# Tuning a minibinder against a Kaistia DUF4142 protein

The surface this binder covers is a helical patch on a DUF4142 domain-containing protein from Kaistia. It mixes small and hydrophobic side chains with polar and charged ones. The binder, an 82-residue miniprotein, lays its second and third helices across it. Every structure and outcome described here comes from computation, not measurement.

Target sequence: MGSALIGFGLSLVRAQVERVPRPEEFINRAAVAGIYEVKAARIALSKAQNADLRAFAATMIKDHTAAGEELKAVAGDFPMPTALDSAHQELIDQLNAATPENFDNVYWQQQSDAHKEAISLFTLVSTEGSNGAVKGFAAKNLPMLQHHQEMLGALEKTVVP

Starting binder: NEFLEKLKAFKKNPDEETADELLIAFVKEAAKEEKDKKLFVKAVIKFFDNLQALIKDPKEKLKKEPKGPKDVSEEFKKEFGQ

Each variant is built on the template, meaning the best design so far, and is compared with it. Mutations are always in the binder.

## F to H at position 48

F48, on the binder's third helix, rests against the target's L45 and S46. With histidine in its place, predicted binding is stronger.

H48 keeps the contact with L45 and adds a hydrogen bond to S46. A site that is half greasy and half polar probably suits a ring that can both pack and hydrogen-bond. This variant becomes the template.

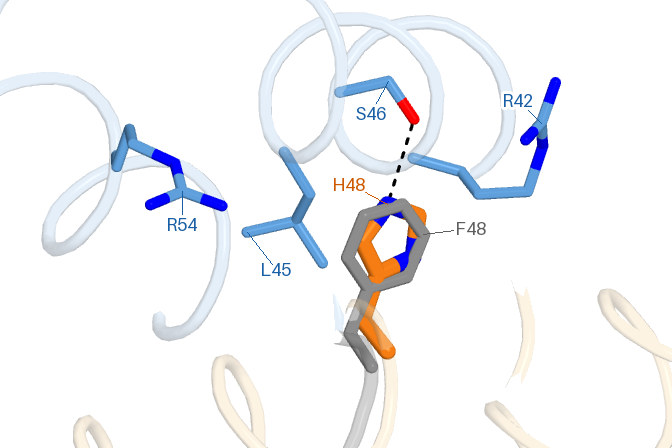
F to H at position 48 beside the target's R42, L45, S46 and R54, with the old side chain gray, the new one orange and target residues blue. In every panel, a dashed line is a polar contact in that particular model; some don't hold up in repeat predictions, and the text doesn't count them.

## H to Y at position 48

Tyrosine now replaces the histidine that touches the target's L45 and bonds to S46. The modelled interaction gets much weaker.

The binder no longer has a reliable predicted position, so its contacts cannot be read. Tyrosine can hydrogen-bond too, but it is longer than histidine or phenylalanine and may simply not fit. H48 stays.

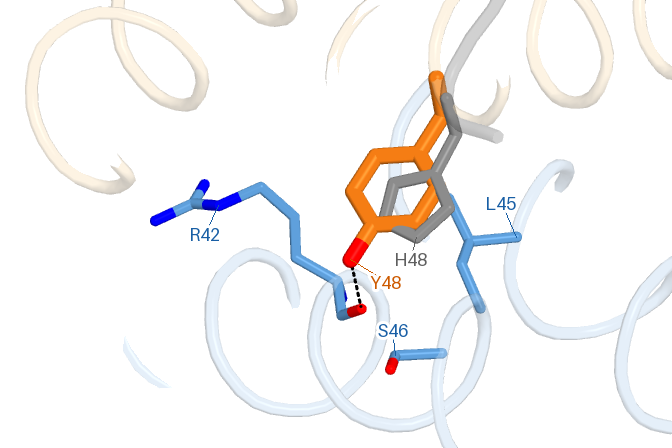
H to Y at position 48, with the target's R42, L45 and S46.

## E to R at position 16

In the template, E16 on the binder's second helix forms a salt bridge with the target's R42. Reversing its charge is expected to reduce affinity sharply.

R16 finds no lasting partner. The mutation removes an attraction and puts a positive charge near another arginine, which likely adds repulsion. The template keeps E16.

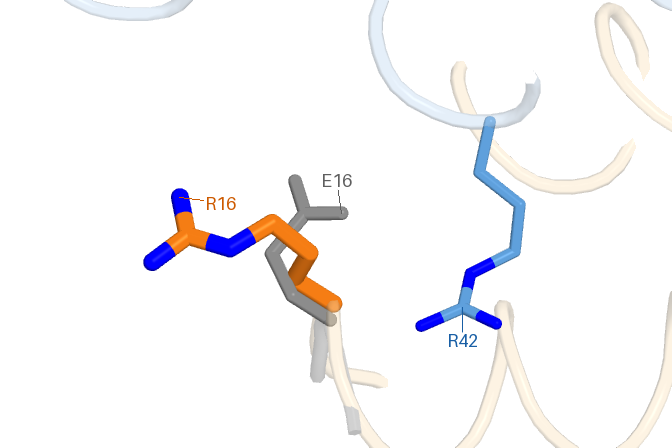
E to R at position 16, with the target's R42.

## A to E at position 31 and V to T at position 41

The binder's A31 touches the target's K62, while V41 sits against the target's A55 and A58. Together, these mutations are expected to hurt.

E31 still touches K62 but forms no salt bridge, and T41 keeps only A55. A polar hydroxyl may be a poor match for two alanines, though either mutation could be responsible. Both are dropped.

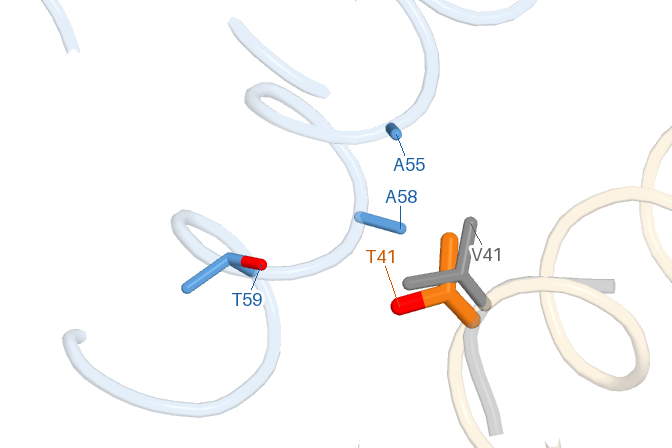
V to T at position 41, with the target's A55, A58 and T59.

## E to Q at position 21 and K to E at position 37

Neither E21, on the binder's second helix, nor K37, on its third, has a consistent target contact. The pair of mutations is expected to enhance affinity.

Q21 remains unengaged, but E37 makes a hydrogen bond to the target's T59 and a salt bridge with K62. Turning a positive charge negative beside a target lysine is a plausible source of the gain, although neither mutation is tested alone. Both enter the template.

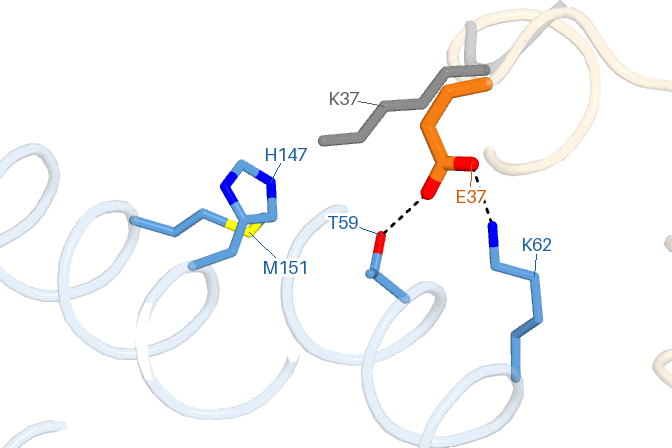
K to E at position 37, with the target's T59, K62, H147 and M151.

## E to L at position 75

E75 lies on the binder's fourth helix, without a regular partner on the target. Leucine leaves predicted binding about the same.

L75 makes no contact either, so its hydrophobic side chain apparently has nothing on the target to cover. The template is unchanged.

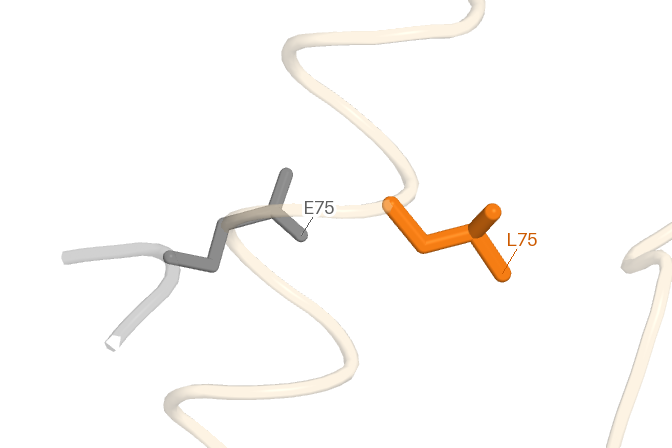
E to L at position 75, with the old binder laid onto the new pose and no target residue near enough to draw.

## E to Y at position 16

This variant swaps the binder's E16, the salt-bridge partner of the target's R42, for a neutral aromatic residue. Predicted binding is weaker.

Y16 does not engage the target, and the binder's I24 loses its contact with the target's V38. The penalty is smaller than with arginine, which fits the idea that losing the negative charge is costly and reversing it costlier. E16 remains.

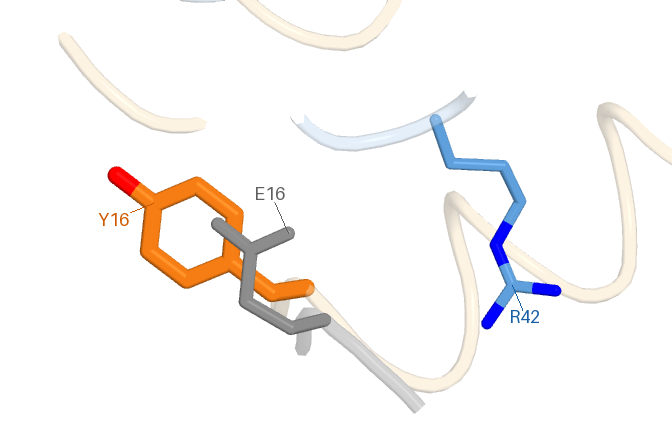
E to Y at position 16, with the target's R42.

## K to E at position 67

K67 sits in a binder loop and has no stable contact with the target. With glutamate there, the modelled interaction is essentially unchanged.

E67 also stays clear of the target. Charge reversal probably matters little without a partner nearby, and the mutation is not kept.

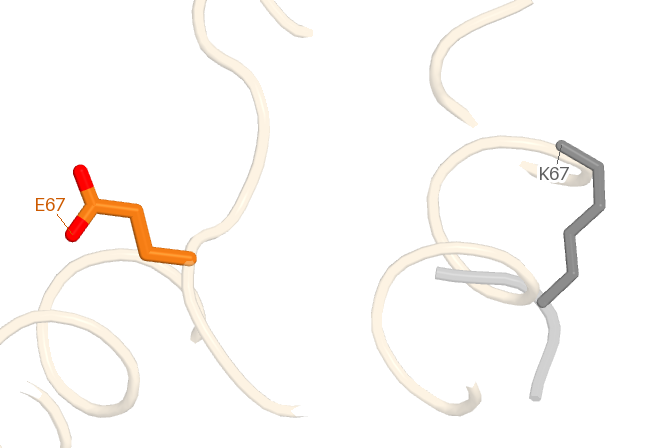
K to E at position 67, with the old binder laid onto the new pose and no target residue in range.

## N to Q at position 50 and E to K at position 74

N50, on the binder's third helix, and E74, on its fourth, both lack steady target contacts. Changing them is expected neither to help nor to hurt.

Q50 and K74 gain no partners. Position 50 shows that a residue can lie on a binding helix without joining the interface. Neither mutation is carried forward.

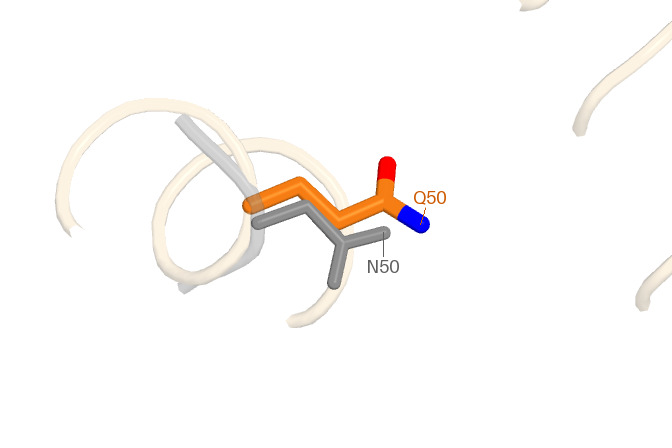
N to Q at position 50, with no target residue close enough to show.

## K to E at position 67 and E to L at position 75

Two earlier mutations now come together, at binder positions that do not touch the target. Predicted binding holds roughly level.

E67 and L75 still make no contacts, and combining them reveals no hidden benefit. The template stands.

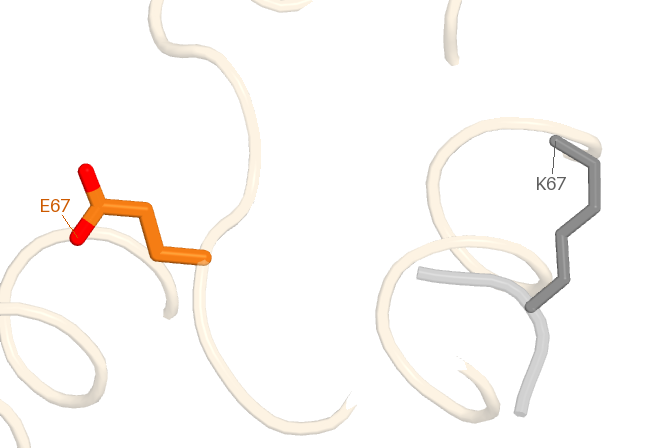
K to E at position 67, with the old binder laid onto the new pose and no target residue nearby.

## D to M at position 20 and V to F at position 44

The binder's D20 lies against the target's R42 and forms a salt bridge with it, while V44 touches the target's A58. With both replaced, the modelled interaction gets weaker.

The larger side chains reach further: M20 touches the target's V38, K39 and R42, and F44 touches L45, A58 and I61. The binder's V27 also picks up the target's T65. But position 20 loses its salt bridge, the binder's H48 shifts its hydrogen bond from S46 to R42, and the binder's I24 and A31 lose their contacts.

The extra bulk may disturb how the helices sit, though the two mutations cannot be separated. Touching more of the target is no guarantee of a better fit, and both are discarded.

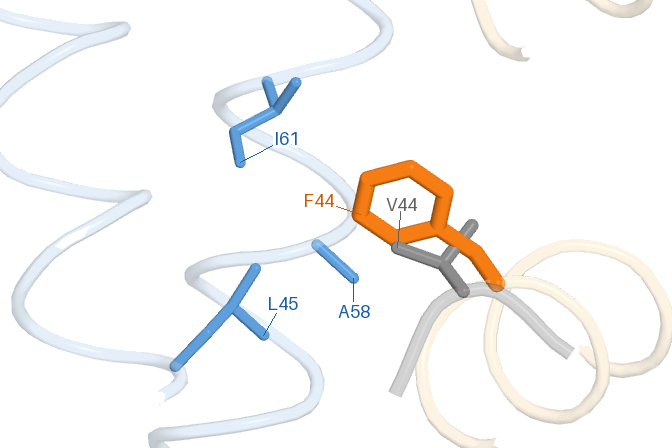
V to F at position 44, with the target's L45, A58 and I61.

## I to T at position 24

I24, on the binder's second helix, makes a hydrophobic contact with the target's V38. Threonine here is expected to reduce affinity.

T24 gives up V38 and hydrogen-bonds to the target's R42 instead. That arginine already pairs with the binder's E16 and D20, so another polar partner probably cannot repay the lost packing. I24 is retained.

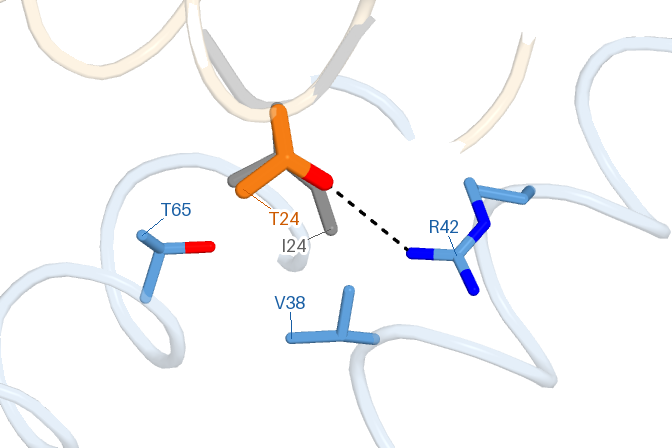
I to T at position 24, with the target's V38, R42 and T65.

## K to N at position 28 and H to F at position 48

The binder's K28 leans on the target's T65 and forms a salt bridge with E69. H48 touches the target's L45 and bonds to S46. With these two mutations, predicted binding is far weaker.

The shorter, neutral N28 only grazes T65 and loses the salt bridge. F48 touches L45 and S46 without the hydrogen bond. Phenylalanine already trailed histidine in the first variant, so it likely contributes, while the share due to N28 is unknown. The template keeps K28 and H48.

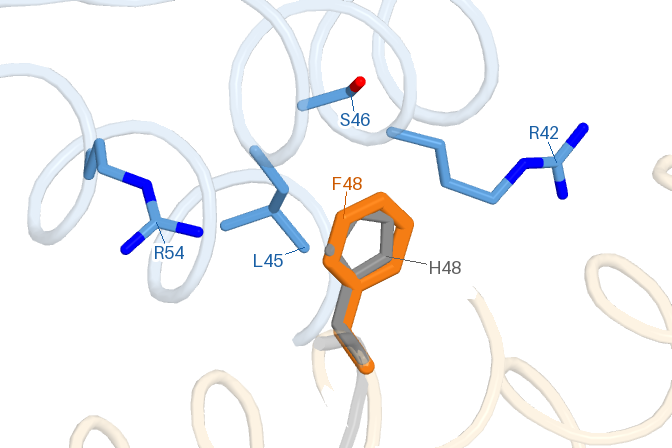
H to F at position 48, with the target's R42, L45, S46 and R54.

## F to M at position 40

F40, on the binder's third helix, lies along the target's K62. Methionine makes little difference to predicted binding.

M40 preserves that contact, suggesting that either hydrophobic residue can cover the lysine's carbon chain. Elsewhere, the binder's V27 trades the target's I61 for T65, A31 leaves K62, and E37 loses its bond to T59. The binder's K28 and E37 also approach like charges on the target, K72 and D63. The contacts do not explain why these shifts cost so little. F40 stays.

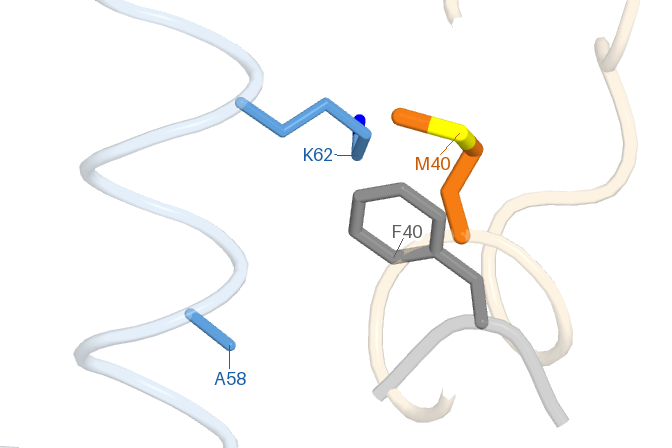
F to M at position 40, with the target's A58 and K62.

## D to Q at position 20 and A to S at position 31

The binder's D20 forms a salt bridge with the target's R42, and A31 touches the target's K62. After both mutations, the modelled interaction is about as strong as before.

Q20 still lies against R42, without the salt bridge, and S31 keeps K62. A new hydrogen bond from the backbone of the binder's E16 to R42 may compensate, so the charge at position 20 seems dispensable in this pairing. Neither mutation is adopted.

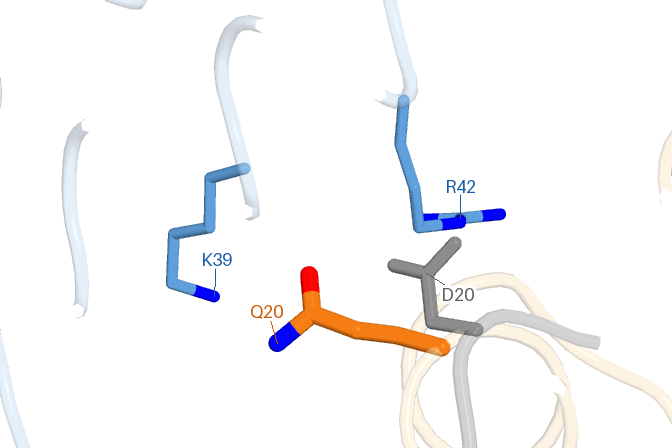
D to Q at position 20, with the target's K39 and R42.

## The final design

The best design carries E to Q at position 21, K to E at position 37 and F to H at position 48. Its predicted binding is far stronger than that of the starting binder, and its interface is modelled with confidence.

Final binder: NEFLEKLKAFKKNPDEETADQLLIAFVKEAAKEEKDEKLFVKAVIKFHDNLQALIKDPKEKLKKEPKGPKDVSEEFKKEFGQ

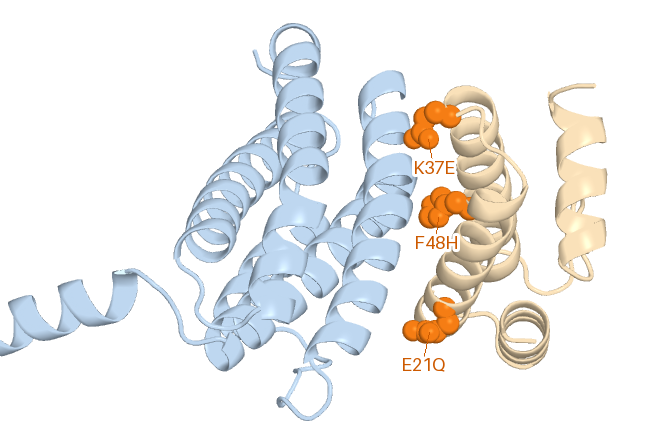
The whole final complex, with the target pale blue, the binder pale orange and side chains that differ from the start as orange spheres.

## What this target wants from a binder

The predictions favor charges that complement the target's own. The clearest case is the binder's E16, opposite the target's R42. The final model also pairs the binder's D20 with R42, K28 with E69, E37 with K62 and D49 with R54. Of these, D20 appears replaceable by glutamine, and D49 is untested. At position 48, the preference is for histidine, a compact ring that touches the target's L45 and hydrogen-bonds to S46.

Among these polar anchors, the models favor hydrophobic side chains, especially the binder's I24 against the target's V38. The binder's V27, V41, V44 and I45 cover the target's I61, A55, A58 and R54, while the small A31 and either F or M at position 40 meet K62.

The predictions argue against arginine or tyrosine at position 16, tyrosine or phenylalanine at 48, and threonine at 24. Evidence from paired mutations also suggests caution with extra bulk at 20 and 44, glutamate at 31, threonine at 41 and asparagine at 28. The mutations at positions 50, 67, 74 and 75, which do not contact the target, offer no predicted gain.